# Recognizing the Helical Face of a Resolvase: A Nanobody Case Study

The target is a truncated resolvase from Staphylococcaceae, possibly one domain of the full protein. Resolvases are recombinases that cut and rejoin DNA. The binder is a nanobody, a single antibody domain that usually recognizes its target through three variable loops, CDR1 to CDR3, held on a framework.

No laboratory measurement stands behind this study: the structures are computed, and each effect is judged by how a structure prediction model rates the interface. Each variant is compared with the best design so far, and replaces it only when it is predicted to do better.

Target sequence: MAKIGYARVSTQDQSLDGQIDTLEEYGCERIFSEKASGRKTKRTELDKCLDYLREGDILVVYKLDRLGRTTKQLIELSQWLDENSIDLHIIDMNVSTKDAMGKMFFTVLLQS

Starting nanobody sequence: EVQLVESGGGLVQAGGSLRLSCVASGISELPYIMAWYRQPPGNERDWVATIVGTRPAYADSVKGRFTVSRDNAKNTLYLQMNSLEPEDTATYYCWDWDRDIWGQGTLVTVSS

The predicted pose of the binder on its target:
Amino acid sequence: MAKIGYARVSTQDQSLDGQIDTLEEYGCERIFSEKASGRKTKRTELDKCLDYLREGDILVVYKLDRLGRTTKQLIELSQWLDENSIDLHIIDMNVSTKDAMGKMFFTVLLQS
Amino acid sequence: EVQLVESGGGLVQAGGSLRLSCVASGISELPYIMAWYRQPPGNERDWVATIVGTRPAYADSVKGRFTVSRDNAKNTLYLQMNSLEPEDTATYYCWDWDRDIWGQGTLVTVSS
């Protein structure tokens, strides 16, 4: 069971460092980070992060919008994580899909 | 320009099988995160399956009957559908998670 962090920013600046610091303070063993507005490559850091995750791991992000651009993208990814027994934790909201209350809150949030 | 084209739909009797294909063009490799959705007549699109790399997730309604797979050499995503039921009647769409683009759909009709 490992805590794996993912950070994303529009530019390489101080806000990425703040996200990384927060993820480190949370106890993430490995952190993947990338520039969201950059030109797409064949494999993004998010792709590499998802490939690294295993059953029982926790994917940790500072804010939910770091994982995807649209509600559909977020719902889709969350369903995949759940099916593969990977928990999602969102630091700024203190929400984890690990427990039933967190899952319910997360589901309601994505519907809005 | 990236385009997705589904094929393989048709009329099949309950209990039968079909394999759907989704060919990606305009890119050198199949997107890392892809999904299948379906839209039953007169209803909204429902999630069917997602694949991240080679690791899939399925909706409860299709688990054990449907299998998603990818063939990167052919830039093709597959959906193998077994033990089809009339409730599986729908237009099936593949979806590129990152680019948020859809194929045109392929119709599957399951007769009782």
């Amino acid at each position: 069971m490992a805590k794996i962090g993912y950070a994303r920013v529009s530019t390489q600046d101080q806000s990425l460092d703040g996200q990384i610091d927060t993820l480190e303070e949370y106890g993430c063993e490995r952190i993947f980070s990338e520039k969201a507005s950059g030109r797409k490559t064949k494999r993004t850091e998010l792709d590499k992060c998802l490939d690294y995750l295993r059953e029982g791991d926790i994917l940790v992000v500072y804010k939910l919008d770091r994982l995807g651009r649209t509600t559909k993208q977020l719902i889709e990814l969350s369903q995949w994580l759940d099916e593969n027994s990977i928990d999602l934790h969102i630091i700024d909201m203190n929400v984890s899909t690990k427990d039933a209350m967190g899952k319910m809150f997360f589901t309601v949030l994505l519907q809005s | 320009e990236v385009q997705l084209v589904e094929s393989g739909g048709g009329l099949v009797q309950a209990g039968g099988s079909l394999r759907l294909s989704c060919v990606a063009s305009g890119i050198s490799e199949l997107p890392y995160i892809m999904a299948w959705y379906r839209q039953p007549p007169g209803n909204e699109r429902d999630w069917v399956a997602t694949i991240v790399g080679t690791r899939p997730a399925y909706a409860d309604s299709v688990k054990g009957r449907f299998t998603v797979s990818r063939d990167n050499a052919k830039n093709t995503l597959y959906l193998q559908m077994n033990s089809l039921e009339p409730e599986d009647t729908a237009t099936y769409y593949c979806w590129d998670w990152d680019r948020d683009i859809w194929g045109q759909g392929t119709l599957v009709t399951v007769s009782s």

Residues are numbered sequentially along each chain, not by an antibody scheme.

The target site is mostly helical. One part offers Leu46, Asp47, Leu50 and Asp51; another runs from Lys72 through Gln73, Glu76 and Leu77 to Trp80, Glu83 and Asn84. Loop residues, among them Arg43, Arg54 and Arg69, lie around them. The surface thus mixes greasy patches with charges of both signs. In the starting model, CDR1 of the nanobody faces Arg43, Asp47 and Asp51, CDR2 surrounds Trp80, and CDR3 lies along the stretch from Lys72 to Leu77.

## Asp100Gly

In the Asp100Gly variant, recognition of the target is predicted to be intact, so the starting design remains the best design so far. Asp100, in CDR3, forms a salt bridge with the target's Lys72. Gly100 has no side chain and makes no steady contact. A few neighboring contacts also drop out, including the packing of the nanobody's Thr50 on Trp80. The salt bridge appears to contribute little overall, perhaps because charged groups that pair at a surface must first give up water.

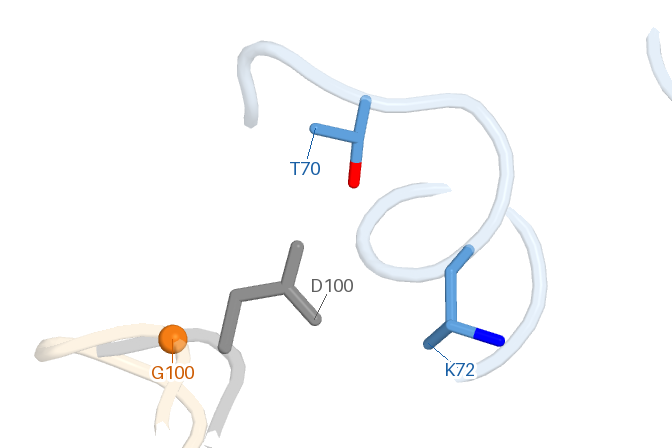
Asp100Gly in close-up, with the old side chain gray, the new one orange, and target residues Thr70 and Lys72 blue. These views use one predicted model apiece and draw its polar contacts as dashes; the discussion ignores those that don't recur across predictions.

## Tyr32Arg with Tyr58Arg

As a result of Tyr32Arg and Tyr58Arg together, predicted affinity holds, and the starting design stays in place. Tyr32, in CDR1, packs on the target's Arg43 and Asp47 and hydrogen-bonds to Asp51. Arg32 gives up the contact with Arg43 but still packs on Asp47, and it forms a salt bridge with Asp51. A positive charge suits this acidic pair, which may offset the lost aromatic ring. Position 58, in CDR2, only grazes Glu83 before and after the mutation.

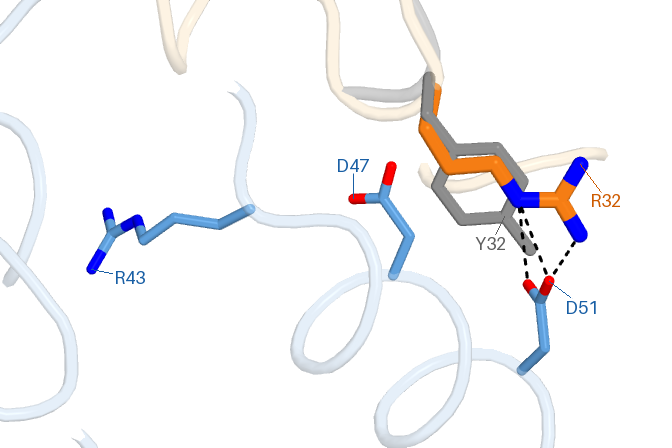
Tyr32Arg beside target residues Arg43, Asp47 and Asp51.

## Thr50Gly

On the matter of Thr50Gly, predicted binding suffers, and the mutation is not kept. Thr50, in CDR2, hydrogen-bonds to the target's Glu76 and packs on both Glu76 and Trp80. The model does not place Gly50 with confidence, so its new contacts cannot be read. The likely reason for the loss is simple: glycine has no side chain with which to replace either the polar contact or the packing.

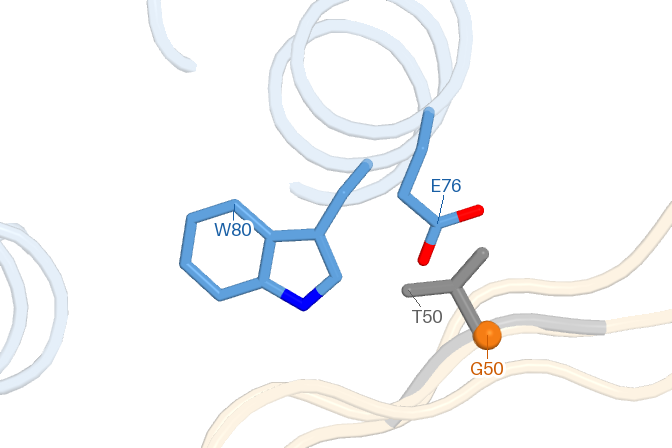
Thr50Gly beside target residues Glu76 and Trp80.

## Val52Thr

If we introduce Val52Thr, what we see is much looser predicted binding, and the starting design is retained. Val52, in CDR2, packs on the target's Leu50 and Trp80, a distinctly greasy pair. Threonine is close to valine in size but carries a hydroxyl group, and the model finds no reliable arrangement for it. Since the two side chains differ mainly in polarity, the inference is that this spot disfavors a polar group set against leucine and tryptophan.

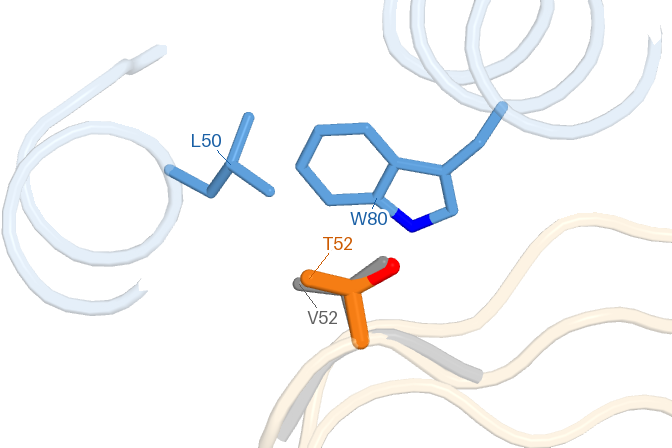
Val52Thr beside target residues Leu50 and Trp80.

## Pro56Gly

In the Pro56Gly variant, recognition is predicted to be intact, and the best design so far does not change. Pro56, in CDR2, meets the target through its backbone, which hydrogen-bonds to Asn84. Gly56 makes the same backbone hydrogen bond. The contact does not depend on the proline side chain, which probably explains why its removal costs so little.

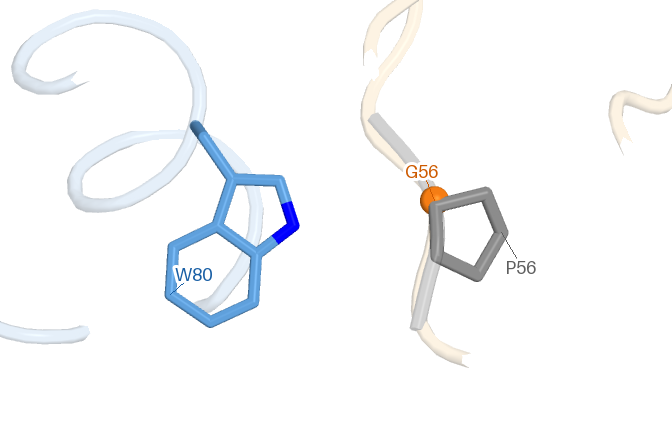
Pro56Gly beside target residue Trp80.

## Ala35His with Trp95Tyr

As a result of Ala35His and Trp95Tyr together, predicted affinity decreases, and neither mutation is carried forward. Ala35, in CDR1, lies close to the target's Glu76 with little real contact. Trp95, in CDR3, packs on Lys72, Gln73 and Glu76. Neither replacement is modelled confidently. Histidine is much bulkier than alanine, so crowding at position 35 is one possible cause, but the pair does not show which mutation does the harm.

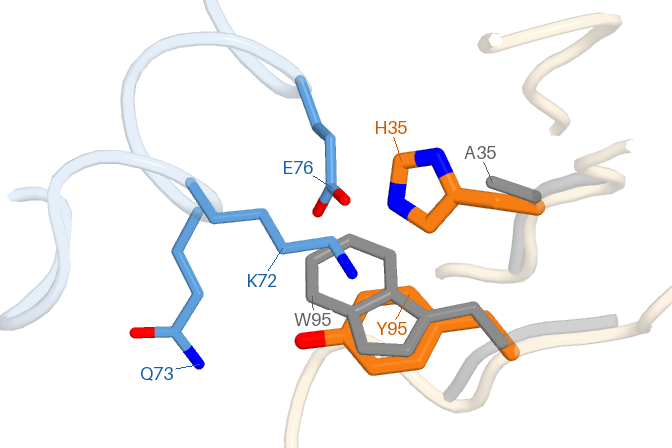
Ala35His and Trp95Tyr beside target residues Lys72, Gln73 and Glu76.

## Ala57Tyr

On the matter of Ala57Tyr, predicted binding suffers badly, and the starting design remains the reference. Ala57, in CDR2, packs its small side chain on the target's Trp80 and Glu83. Tyrosine could in principle offer Trp80 another aromatic ring, yet the model reaches no trustworthy placement for it. Size is the plain difference: the space beside Trp80 and Glu83 probably has no room for so large a side chain.

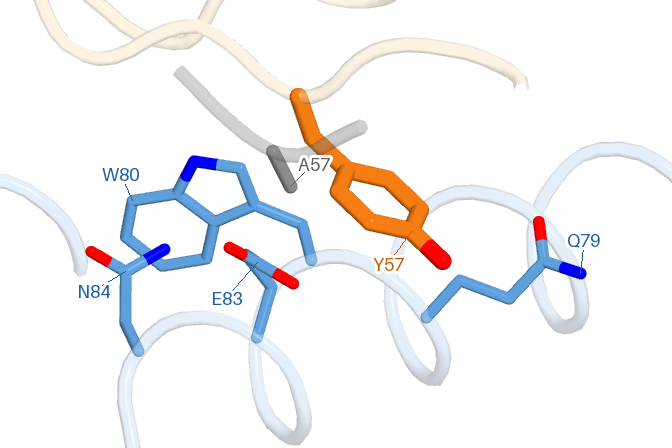
Ala57Tyr beside target residues Gln79, Trp80, Glu83 and Asn84.

## Arg55Glu

If we introduce Arg55Glu, what we see is far looser predicted binding, and Arg55 stays. This CDR2 residue is among the busiest in the interface. Its side chain hydrogen-bonds to the backbone of the target's Leu50 and Leu53 and packs on Trp80, while its own backbone hydrogen-bonds to Trp80. It also sits near Arg54, a like charge that might seem a reason to replace it. Glu55 has no dependable modelled position. The loss suggests that arginine's hydrogen bonds and packing matter more than relief from Arg54.

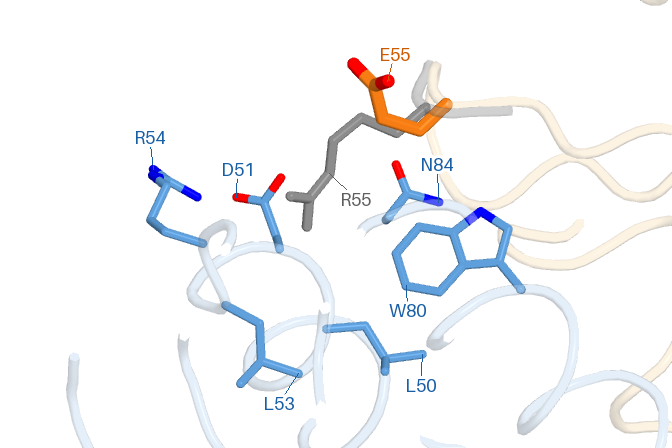
Arg55Glu beside target residues Leu50, Asp51, Leu53, Arg54, Trp80 and Asn84.

## Ser28Thr with Tyr32Trp

In the variant that combines Ser28Thr and Tyr32Trp, recognition is predicted to be much better, and it becomes the best design so far. Both positions are in CDR1. Trp32 keeps the packing on the target's Arg43 and Asp47 and the hydrogen bond to Asp51, and now packs on Asp51 as well. Tryptophan's larger aromatic surface may help here. Residue 28 makes no steady contact as serine or as threonine, but the two mutations are not tested apart, so the gain belongs to the pair.

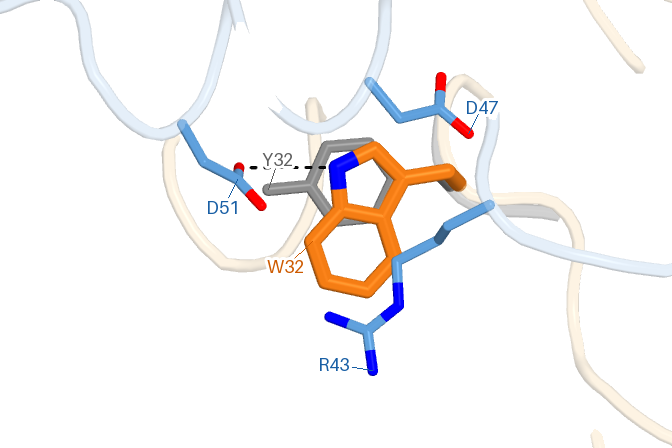
Tyr32Trp beside target residues Arg43, Asp47 and Asp51.

## Arg55Tyr with Pro56Asn

As a result of Arg55Tyr and Pro56Asn together, predicted affinity decreases sharply, and the design with Thr28 and Trp32 is kept. Arg55 again starts with its side chain hydrogen-bonded to the backbone of the target's Leu50 and Leu53 and packed on Trp80; Pro56 holds Asn84 through its backbone. Neither new residue is placed confidently. Tyrosine can pack on a tryptophan but lacks arginine's charged, multiply hydrogen-bonding end group, a likely weakness at position 55. The share due to Pro56Asn remains unknown.

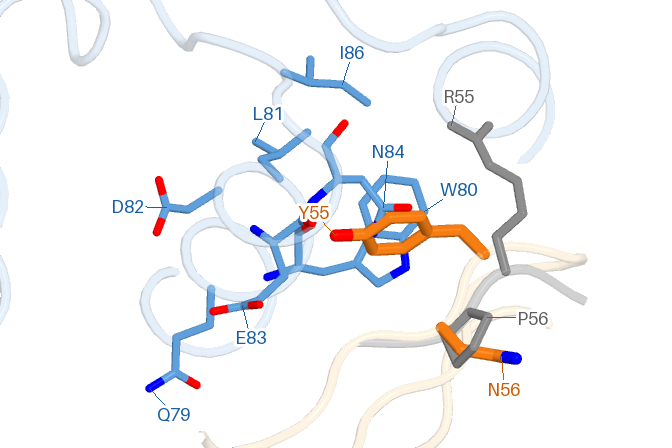
Arg55Tyr and Pro56Asn, laid onto the earlier design's pose, beside target residues Gln79, Trp80, Leu81, Asp82, Glu83, Asn84 and Ile86.

## Thr50Ser with Arg55His

On the matter of Thr50Ser and Arg55His, predicted binding suffers severely, and both mutations are dropped. In the best design so far, Thr50 hydrogen-bonds to the target's Glu76 and packs on Trp80, while Arg55 keeps its full set of contacts. The model is unsure where either replacement goes. Histidine is shorter than arginine and probably cannot reproduce its reach to the backbone of Leu50 and Leu53. Serine keeps threonine's hydroxyl but loses its methyl group; whether that matters cannot be separated here.

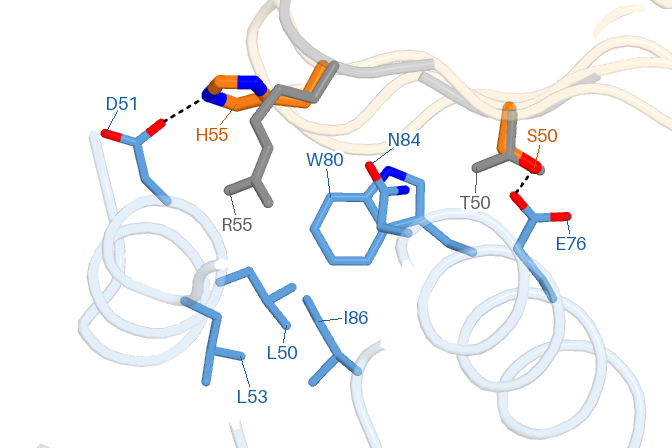
Thr50Ser and Arg55His beside target residues Leu50, Asp51, Leu53, Glu76, Trp80, Asn84 and Ile86.

## Ala57Ser with Tyr58Phe

If we introduce Ala57Ser and Tyr58Phe, what we see is far looser predicted binding, and the best design so far stands. Ser57 packs on the target's Trp80 and Glu83 just as Ala57 does. Phe58 loses only the faint touch that Tyr58 has with Glu83. Nearby, the backbone hydrogen bond from Pro56 to Asn84 disappears, and the nanobody's Asp60 no longer sits close to the like-charged Glu83. These modest changes do not account for so large a drop, and the contacts leave it unexplained.

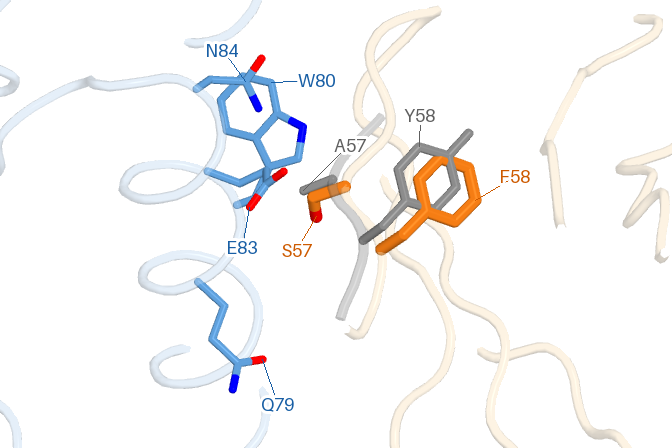
Ala57Ser and Tyr58Phe beside target residues Gln79, Trp80, Glu83 and Asn84.

## Trp95His

In the Trp95His variant, recognition is predicted to be better, and this single mutation joins Thr28 and Trp32 in the best design so far. Trp95 packs on the target's Lys72, Gln73 and Glu76, whereas His95 only skims Glu76. Around it, the nanobody's Trp47 and Thr50 now pack on Glu76, and Asp98 gains a salt bridge with Lys40, while Tyr37 loses a hydrogen bond to Lys72. A smaller side chain at 95 may let its neighbors settle closer, so less contact at one position can accompany a better interface.

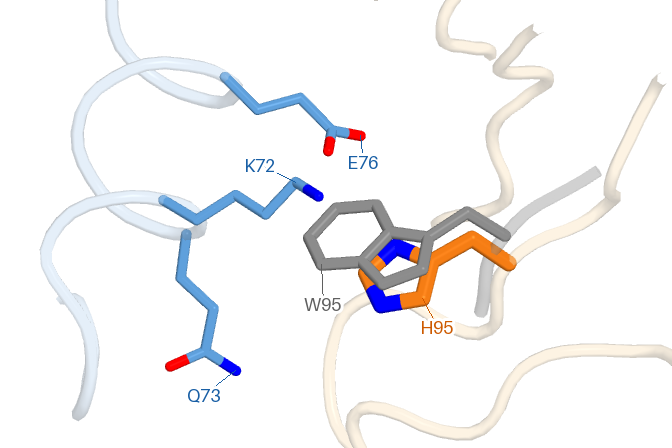
Trp95His beside target residues Lys72, Gln73 and Glu76.

## Trp32Asn

As a result of Trp32Asn, predicted affinity holds, and the best design so far keeps Trp32. Asn32 still packs on the target's Asp47 and hydrogen-bonds to Asp51, but it loses the packing on Arg43 and Asp51. Asp98 also stops packing on Lys40. The surviving polar contact with Asp51 may compensate for the missing ring. In this background, then, a large aromatic residue at position 32 is not strictly required.

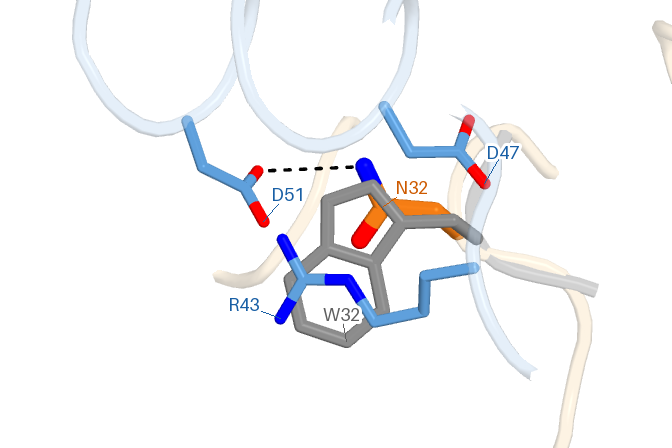
Trp32Asn beside target residues Arg43, Asp47 and Asp51.

## Ile27Trp with Ala57Asp

On the matter of Ile27Trp and Ala57Asp, predicted binding suffers heavily, and neither is retained. Ile27, in CDR1, has no steady contact with the target, whereas Ala57 packs on Trp80 and Glu83. Both new residues lack a confident modelled position. Asp57 would put a negative charge close to the target's negative Glu83, a probable source of repulsion, though the effect of Ile27Trp is not isolated.

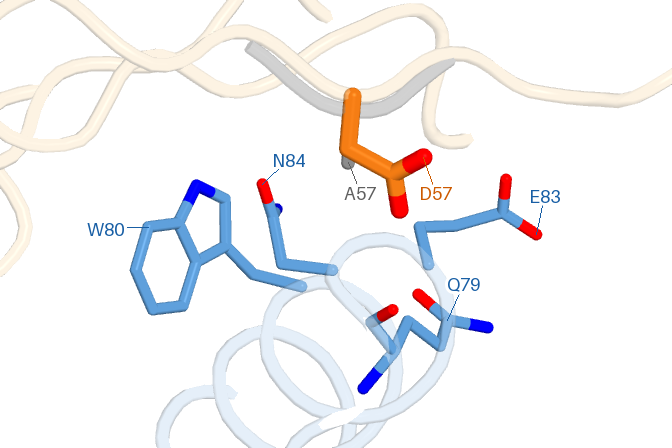
Ala57Asp, laid onto the earlier design's pose, beside target residues Gln79, Trp80, Glu83 and Asn84.

## Tyr58Asn with Asp98Ser

If we introduce Tyr58Asn and Asp98Ser, what we see is much looser predicted binding, and the best design so far is unchanged. Asp98, in CDR3, forms salt bridges with the target's Lys40 and Arg69, packs on Lys40, and hydrogen-bonds to Arg69 through its backbone. Ser98 merely brushes Asp47 and Gln73. Serine has no charge with which to hold the two basic residues, a plausible reason for the fall. Position 58 has only its usual slight touch on Glu83 either way, but its part is not tested alone.

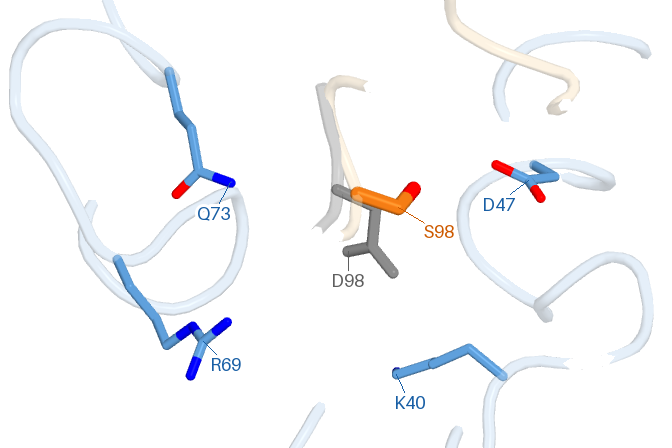
Asp98Ser beside target residues Lys40, Asp47, Arg69 and Gln73.

## Thr28Glu with Trp97Phe

In the variant that combines Thr28Glu and Trp97Phe, recognition is predicted to be better, and both mutations enter the best design so far. Glu28, in CDR1, forms a salt bridge with the target's Lys42, where Thr28 has no steady contact. Phe97, in CDR3, keeps the packing on Leu46, Gln73, Glu76 and Leu77 and the backbone hydrogen bond to Gln73; it loses the tryptophan side chain's hydrogen bond to the backbone of Gln73. Nearby, Ala35 packs on Glu76 and His95 hydrogen-bonds to it, while Thr50 lets go of Glu76. The new pairing of opposite charges is a reasonable contributor, but the gain cannot be divided between the two mutations.

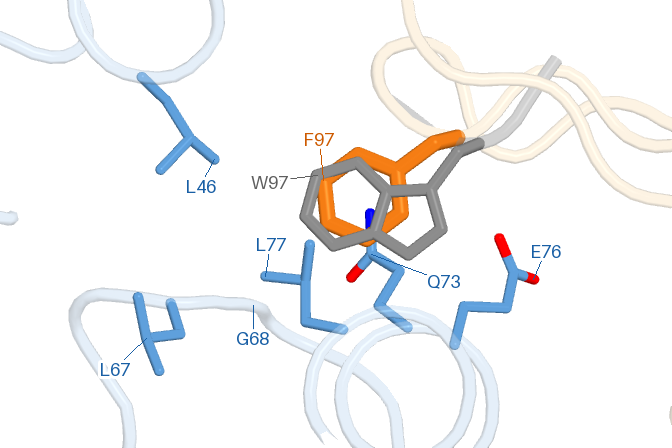
Trp97Phe beside target residues Leu46, Leu67, Gly68, Gln73, Glu76 and Leu77.

## Trp32Tyr with Phe97Trp

As a result of Trp32Tyr and Phe97Trp together, predicted affinity decreases, and the best design so far keeps Trp32 and Phe97. Tyr32 loses the packing on the target's Arg43 but still packs on Asp47 and Asp51 and hydrogen-bonds to Asp51. Trp97 regains its side-chain hydrogen bond to the backbone of Gln73. Thr50 returns to Glu76, while Ala35 and His95 lose their contacts there. Contacts are exchanged more than lost, so they give no clear reason for the decline, nor do they show which mutation is responsible.

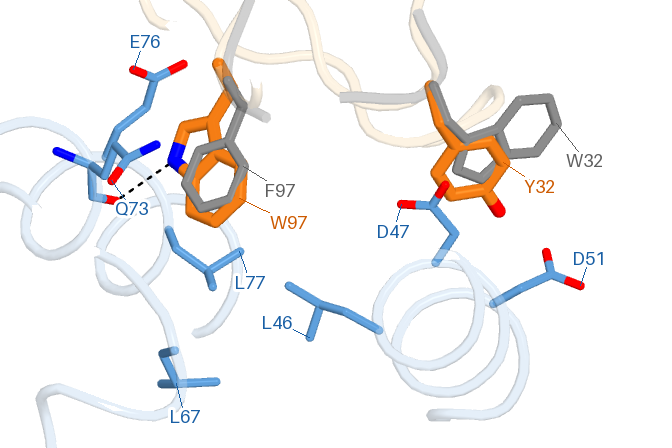
Trp32Tyr and Phe97Trp beside target residues Leu46, Asp47, Asp51, Leu67, Gln73, Glu76 and Leu77.

## Trp32Tyr with His95Trp

On the matter of Trp32Tyr and His95Trp, predicted binding suffers greatly, and both are rejected. Tyr32 keeps its packing on the target's Arg43 and Asp47 and its hydrogen bond to Asp51, losing only the packing on Asp51. Trp95 packs broadly on Lys72, Gln73 and Glu76, but His95's hydrogen bond to Glu76 is gone, as are the contacts of Ile33 with Leu50 and Ala35 with Glu76. The bulk of tryptophan may disturb these neighbors, although the pair leaves the division of blame open.

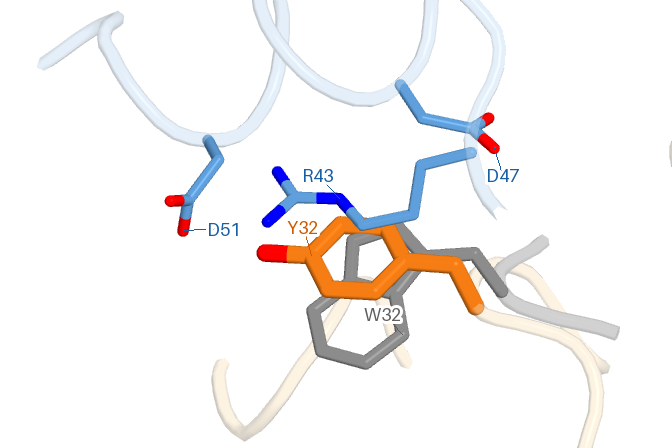
Trp32Tyr beside target residues Arg43, Asp47 and Asp51.

## The Best Design Overall

The best design overall carries Glu28, Trp32, His95 and Phe97, and is predicted to bind far better than the starting nanobody. Its modelled interface is confident; whether it binds in reality is unknown.

Final nanobody sequence: EVQLVESGGGLVQAGGSLRLSCVASGIEELPWIMAWYRQPPGNERDWVATIVGTRPAYADSVKGRFTVSRDNAKNTLYLQMNSLEPEDTATYYCHDFDRDIWGQGTLVTVSS

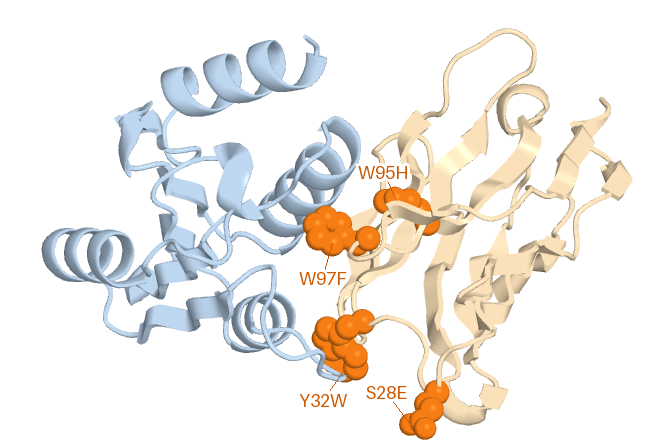
The whole final complex, with the target pale blue, the nanobody pale orange, and the side chains that differ from the start shown as orange spheres.

## What This Target Wants from a Binder

The predictions favor a CDR2 built closely around the target's Trp80. Position 52 wants a greasy side chain against Leu50 and Trp80; threonine fails there on its own. Position 55 wants arginine: glutamate fails alone, and tyrosine and histidine fail in pairs. Position 57 favors alanine. Tyrosine there is harmful by itself, while serine and aspartate appear only in losing pairs. Position 50 needs a side chain, with threonine the best seen, though its contact with Glu76 can come and go. Position 56 tolerates glycine, since its contact runs through the backbone.

In CDR3, position 95 favors histidine over tryptophan, a preference one single mutation supports directly. Position 97 wants an aromatic residue against Leu46 and Leu77, with the choice between phenylalanine and tryptophan unsettled. An acid at 98 seems worth keeping, although its loss is tested only alongside another mutation. The acid at 100 looks dispensable.

In CDR1, tryptophan at 32 belongs to the best design, but asparagine performs about as well in one background, so the preference is tentative. Glutamate at 28 suits Lys42 by charge, again without a test of its own.

What to avoid, on these predictions, is bulk or negative charge beside Trp80 and Glu83, polar groups against the greasy patch, and the assumption that more contact always means better binding.